Side-chain replacements in a minibinder against a bacterial 2Fe-2S protein

The target was a bacterial 2Fe-2S iron-sulfur cluster binding domain-containing protein.

Target sequence: MLVVFKDVGLEVEATGGENLLELARRAGAPTGSHCGGVCACSKCHVYVTADPGVVTVMQDDERDMLDLAARELRDDSRLSCQTRVVGDGRCEVRISEESFRAYLDDHHEDRGRLVALWRRSR

Starting sequence of the 94-residue minibinder: SLRIRIKIKKIVEIYLRMLKAAQEVESKKEQEKMVFEANEELDIMFNKLAKEGGLEVKKAEKEVKKRIKIILDYFSKGNYKKVDEESEKLLAML

Computed backbone of the complex, before any changes:
């Protein structure tokens, strides 16, 4: 099944068991991360629209991290490092501004191109 | 309030989880970056919680940061046994 990163028009084939941060990395989508997936930051914050059963259910640690730290929290907010693809169906991902900014901090050389791409997708 | 104190403990647990992850990183430059980012997240979490809990949160933040300063001193010296010991003491206070 395909995971779509709507902000940048990138798609990636999910092979099962991968989380959305791993998929973003394979797709080249500009999703940040500060904690390496230990659920200690909100910098992998994304917005997910998916068919029922396609992604894992949010657990308490993820909910707590989002509640305590996420910027622009929405009902469809998830941490990409904690959200695993486990079913078939539609899965569309939009990268949060805070995640995109964290990615830019690590990729200075591409900053202008990435900002232009980001703005066009909005 | 009990809800606010629970959230304060969660904030500290999240921070210490990042420090624990930073202990495992071989690059000193990456380790320092992780600590900087952990400190930024700590401020974000306390500032957001202070909008709910006011002075109670600000007082707690001050006391937590005193203990974190001690922990970070041990961390900078690579004394991770002391980092862990002081981290457990901090959590026990909460």

Every structure and every effect reported here came from computational prediction rather than measurement.

The first mutant carried L16N, at a position in the binder's first helix where leucine had made no consistent contact with the target. This variant was predicted to gain affinity over the starting design. Asn16 made no consistent contact either, so the contacts at this position did not explain the gain, and any effect was presumably indirect. The mutant became the incumbent, and Asn16 was carried forward.

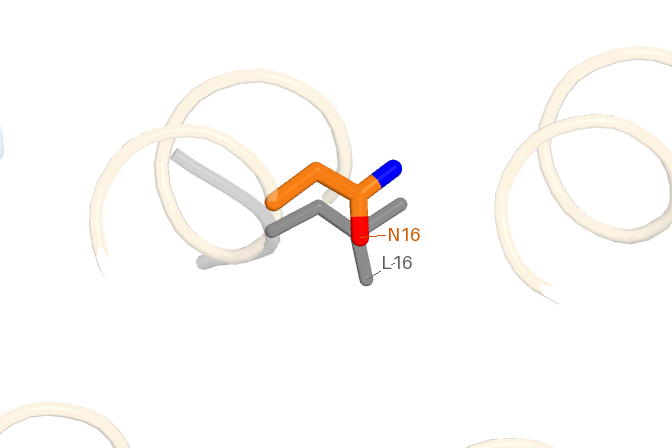
Close-up of L16N, with the old side chain gray and the new one orange; target residues, blue in these views, are too distant to be drawn here. In every panel, a dashed line is a polar contact in that particular model; only those that persist from model to model count as bonds in the text.

L2K put a positive charge near the start of the same helix, in place of a leucine that had no settled partner on the target. In the prediction, it seemed not to matter for binding. Lys2 found no partner either, which suggested that the target had little opportunity to sense the difference. The incumbent kept Leu2.

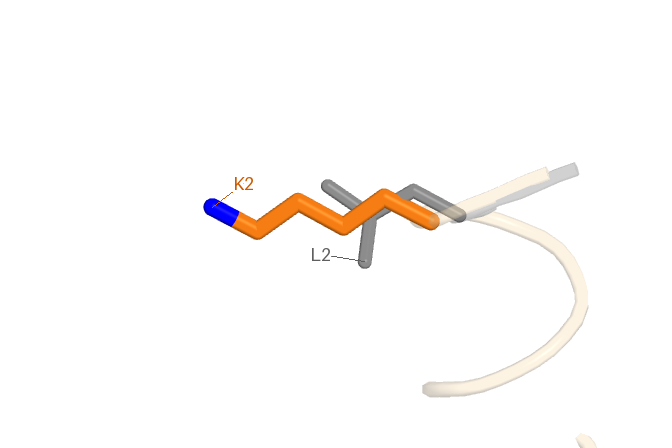
Close-up of L2K, with no target residue near enough to be drawn.

M45K was a replacement in the binder's second helix, where Met45 had rested against the target's Leu68 and Ala69. When introduced into the incumbent, it severely impaired modelled binding. Lys45 still lay against both residues, reached the target's Met65 and hydrogen-bonded to the backbone of its Ala40. Elsewhere, binder Glu41 gained a hydrogen bond to target His34 and binder Lys48 settled against Leu68, while binder Ala21 lost target Val38. The likely trouble was the cost of stripping water from a charged amine among largely nonpolar neighbours, which the added contacts apparently could not repay. Met45 stayed.

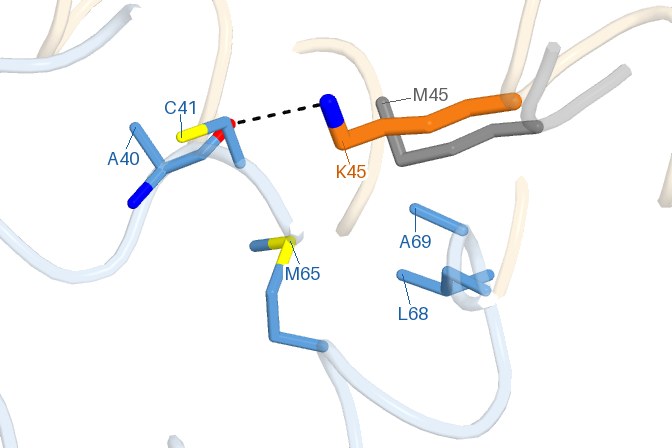
Close-up of M45K with target residues Ala40, Cys41, Met65, Leu68 and Ala69.

S27D altered a binder loop, at a serine that did not regularly touch the target. The computed hold on the target was neither tighter nor looser. Asp27 also stayed out of the interface, and although binder Lys7 lost its packing against target Leu68, that loss carried no evident cost. The replacement was not kept.

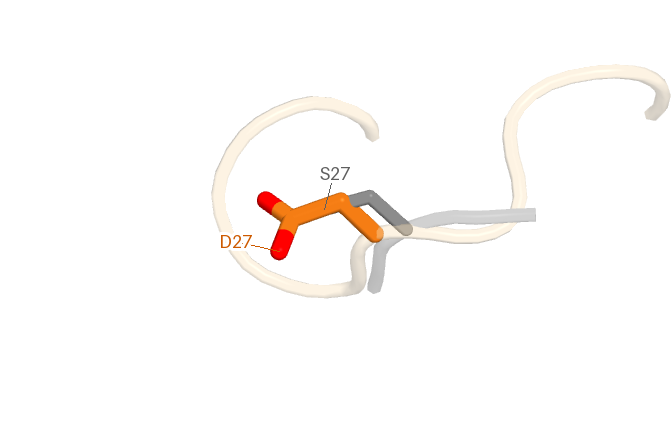
Close-up of S27D, with no target residue in drawing range.

I11T placed a smaller, more polar side chain in the first helix, where Ile11 had leaned on the target's Leu68. Modelling suggested that the binder lost affinity. Thr11 only grazed Leu68, and new packing between binder Lys48 and that leucine did not make up the difference. Threonine shares isoleucine's branching but offers less hydrocarbon, so it probably covered the leucine too poorly. The incumbent retained Ile11.

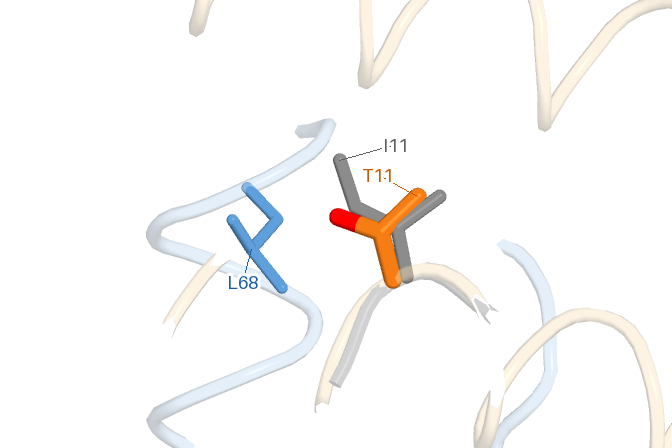
Close-up of I11T with target residue Leu68.

E41D removed one methylene from Glu41 in the second helix, which had lain against the target's Cys41 and formed a salt bridge with its Lys43. The prediction was that, should E41D be adopted, the target would be held more weakly. Asp41 lost the salt bridge and merely brushed target Ala40 and Cys41. The binder's Lys7, Ala21 and Ile44 also lost their packing against the target's Leu68, Val38 and Ala69, respectively. Since the charge was unchanged, glutamate's reach seemed to be what counted, and Glu41 was kept.

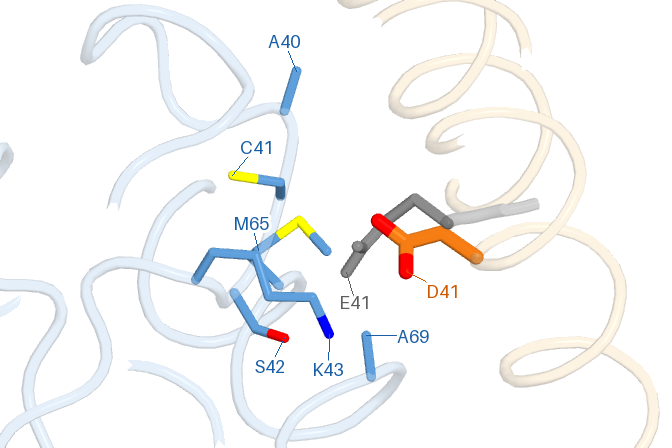
Close-up of E41D with target residues Ala40, Cys41, Ser42, Lys43, Met65 and Ala69.

R17L exchanged arginine for leucine in the first helix, where Arg17 had hydrogen-bonded to the backbone of Val38 and Cys39 in a target loop. The R17L variant was predicted to lose a great deal of affinity. It could not be placed on the target with confidence, so no new contacts could be assigned. An arginine can donate hydrogen bonds to neighbouring backbone carbonyls, whereas a leucine side chain can donate none, and the binder had plausibly lost an anchor. The incumbent stood.

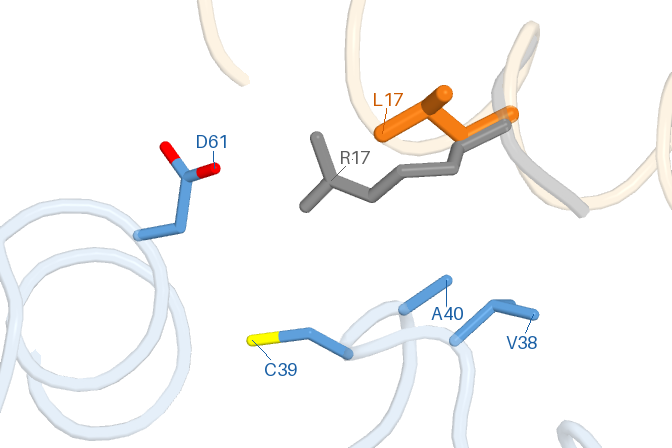
Close-up of R17L with target residues Val38, Cys39, Ala40 and Asp61.

R17A trimmed the same arginine, the partner of the target's Val38 and Cys39 backbone, to a methyl group. This seemed to hurt predicted binding badly, and again no reliable arrangement of the complex emerged. With a small side chain faring poorly too, crowding by leucine was an unlikely explanation. The simpler reading was that both mutants missed the long, hydrogen-bonding side chain of Arg17, which remained in place.

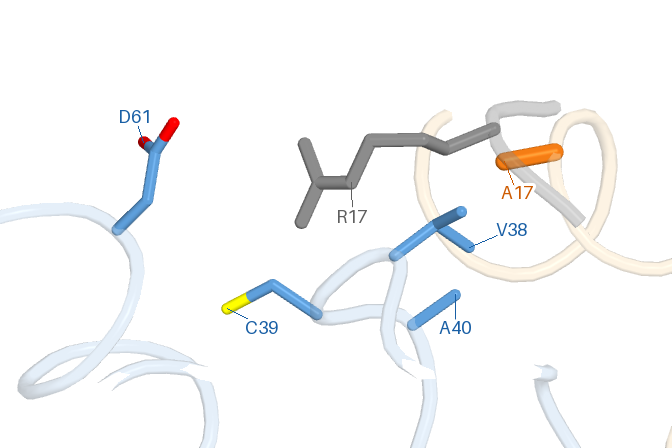
Close-up of R17A with target residues Val38, Cys39, Ala40 and Asp61.

E40D shortened a glutamate in the second helix that had only skimmed the target's His34. When introduced, it had no appreciable effect on computed binding. Asp40 made a similarly faint contact, now with target Lys43. The same shortening had been costly at binder position 41, probably because that glutamate had a salt bridge to lose and this one did not. The incumbent kept Glu40.

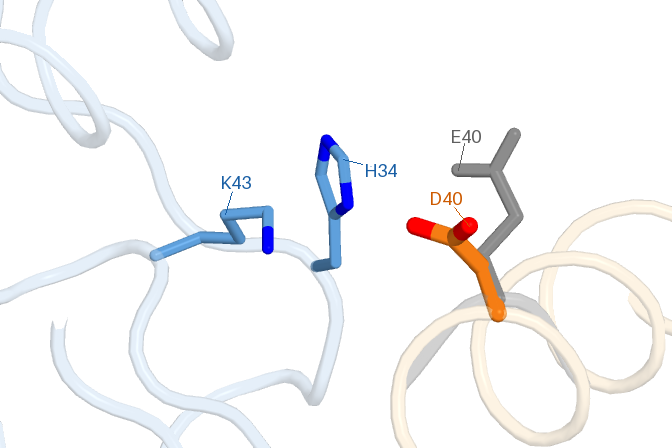
Close-up of E40D with target residues His34 and Lys43.

K7L removed a charge from the first helix. In the incumbent, Lys7 had formed a salt bridge with the target's Asp67 and lain alongside its Leu68. With this replacement, the predicted hold was looser. Leu7 could not pair with the aspartate and scarcely reached Leu68. Because the packing of Lys7 against Leu68 had disappeared harmlessly in the S27D mutant, the charge pair was the likelier source of the loss. Lys7 was retained.

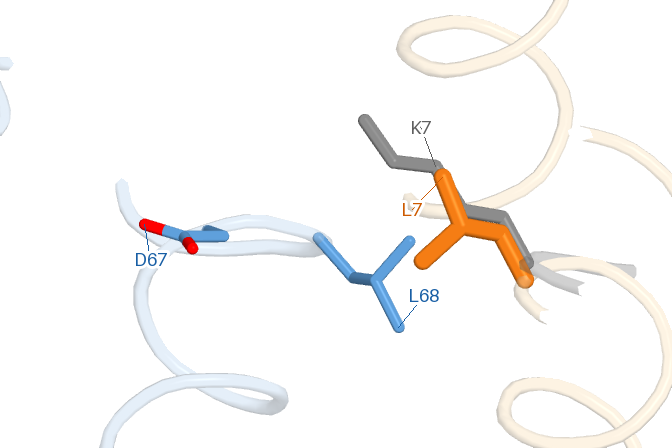
Close-up of K7L with target residues Asp67 and Leu68.

K48R swapped one basic residue for another in the second helix, where Lys48 had hydrogen-bonded to the backbone of the target's Asp67 and Ala70. Modelling suggested that the binder retained its affinity. Arg48 preserved those bonds, added one to the backbone of target Ala69 and rested against Leu68 and Ala69. Either side chain apparently satisfied the carbonyls at the end of this target helix, and the extra contacts brought no clear advantage. Lys48 stayed.

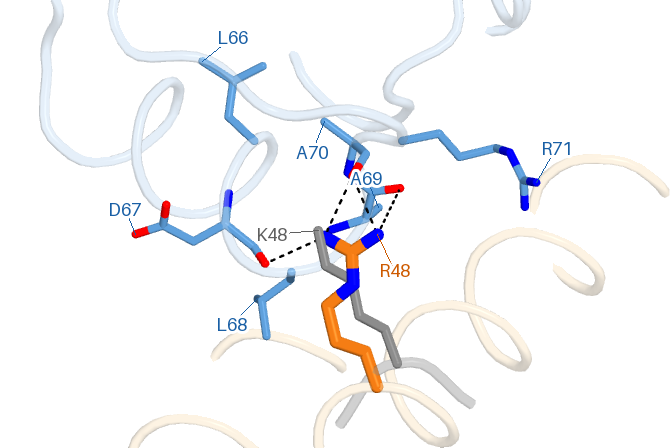
Close-up of K48R with the target stretch from Leu66 to Arg71.

K33R made the same exchange earlier in the second helix, at a lysine that had formed a salt bridge with the target's Asp106. Were K33R adopted, the target was expected to be held about equally tightly. Arg33 gave up the salt bridge and made only glancing contact with target His34. That pair therefore seemed to contribute little, as is often true of salt bridges that compete with water. The incumbent was unchanged.

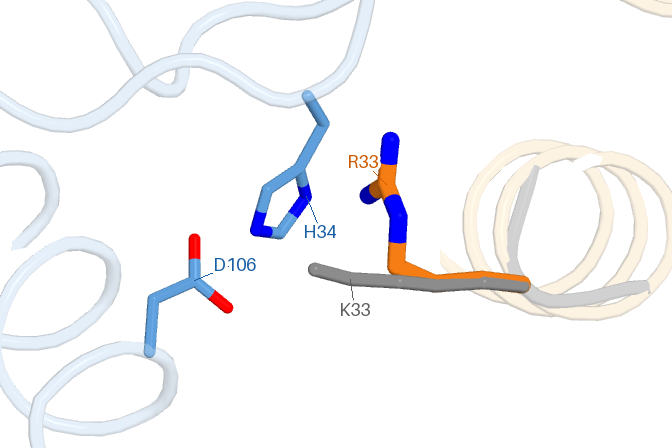
Close-up of K33R with target residues His34 and Asp106.

M45V returned to the binder methionine that sat against target Leu68 and Ala69, this time with a short, branched, nonpolar side chain. The variant suffered a large loss of predicted affinity. Val45 still touched both residues, but binder Glu41 lost its salt bridge to target Lys43, and binder Ile44 and Lys7 came away from Ala69 and Leu68, respectively. Valine's shorter reach and poorer fit to a helix may have altered how the binder sat. Taken with M45K, this suggested that the position needed a side chain both long and uncharged, and Met45 was kept.

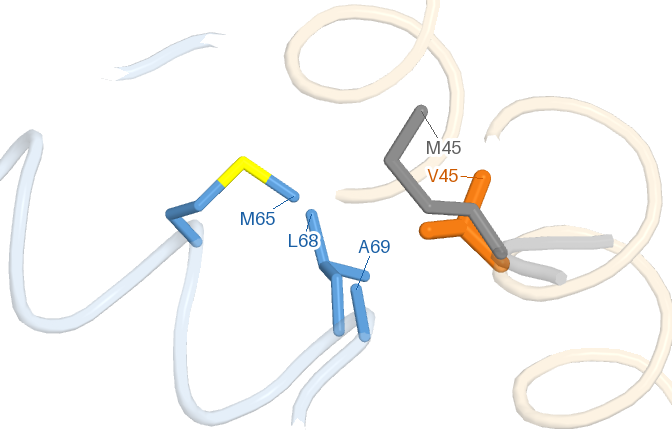
Close-up of M45V with target residues Met65, Leu68 and Ala69.

E37Y introduced an aromatic ring into the second helix, where Glu37 had lain against the target's His34. In the prediction, the replacement seemed to help binding. Tyr37 had the same partner, so the difference presumably lay in the quality of the contact, a broad ring offering the imidazole a better surface than a flexible acid did. This mutant became the incumbent, carrying both Asn16 and Tyr37.

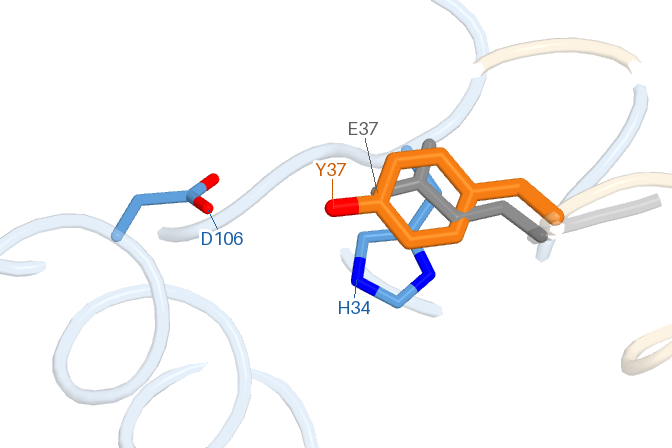
Close-up of E37Y with target residues His34 and Asp106.

Y37Q then replaced that tyrosine, the neighbour of target His34, with a neutral side chain shaped much like the original glutamate. Introduced into the new incumbent, it impaired modelled binding. Gln37 still touched His34, as both other residues tried here had. Tyrosine's advantage over acid and amide alike pointed to the ring itself, beyond any benefit of removing a negative charge. Tyr37 was retained.

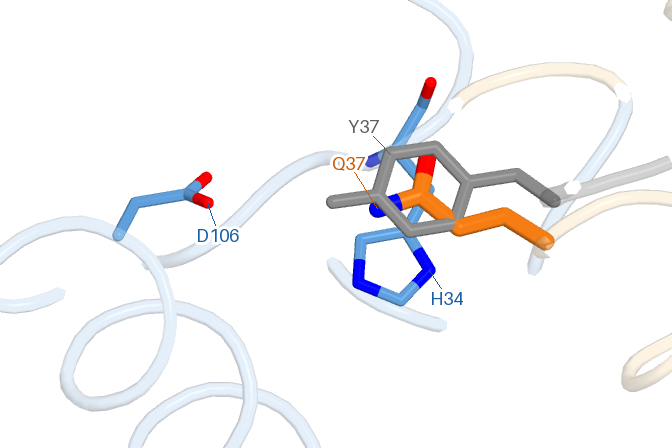
Close-up of Y37Q with target residues His34 and Asp106.

M18F placed a ring in the first helix, where the incumbent's Met18 had nestled against the target's Cys35 and Ala40. The computed hold on the target was tighter. Phe18 kept both contacts and also reached target His34, which methionine had touched in the starting design but not in the incumbent. A larger, more rigid nonpolar side chain probably fitted this part of the loop more fully. The replacement was kept.

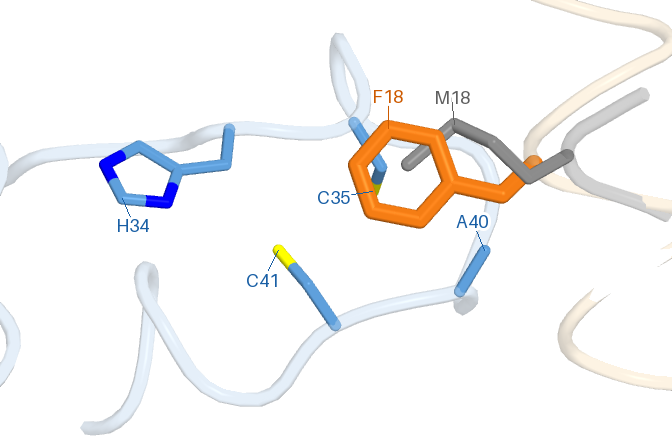
Close-up of M18F with target residues His34, Cys35, Ala40 and Cys41.

The best design overall thus combined L16N, E37Y and M18F. It was predicted to bind far better than the starting design, and its interface was modelled with confidence.

Final sequence: SLRIRIKIKKIVEIYNRFLKAAQEVESKKEQEKMVFYANEELDIMFNKLAKEGGLEVKKAEKEVKKRIKIILDYFSKGNYKKVDEESEKLLAML

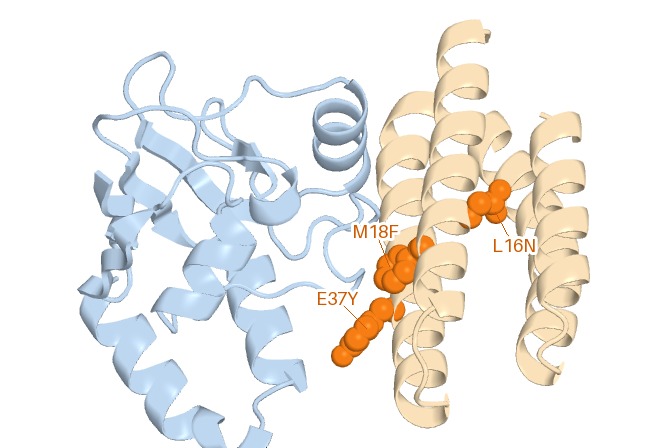
The whole final complex, with the target pale blue, the binder pale orange and the side chains that differ from the start shown as orange spheres.

The predictions favored a binder whose two helices engaged both the target loop from His34 to Lys43 and the largely helical stretch from Asp64 to Ala70. Against the loop, they favored aromatic side chains at binder positions 18 and 37, both touching His34, and an arginine at 17 to hydrogen-bond to the backbone of Val38 and Cys39. At binder position 41 they preferred glutamate, which was long enough to pair with target Lys43 and in the final design also hydrogen-bonded to Ser42.

Against the target helix, the predictions favored a substantial nonpolar side chain, isoleucine, at binder position 11, and a long, uncharged methionine at 45 to cover Met65, Leu68 and Ala69. Lysine was preferred at binder position 7, opposite Asp67, while lysine and arginine served equally at 48. The binder's Lys10, Ile14, Ala21, Met34 and Ile44 also made contacts but were never varied. Its positions 2, 27, 33 and 40 tolerated the replacements tried, and Asn16 was favored for reasons the contacts left unclear. The changes to avoid, on these predictions, were removing Arg17, putting a charge or a short branched residue at 45, shortening Glu41, trading Ile11 or Tyr37 for smaller polar residues, and taking the charge from Lys7.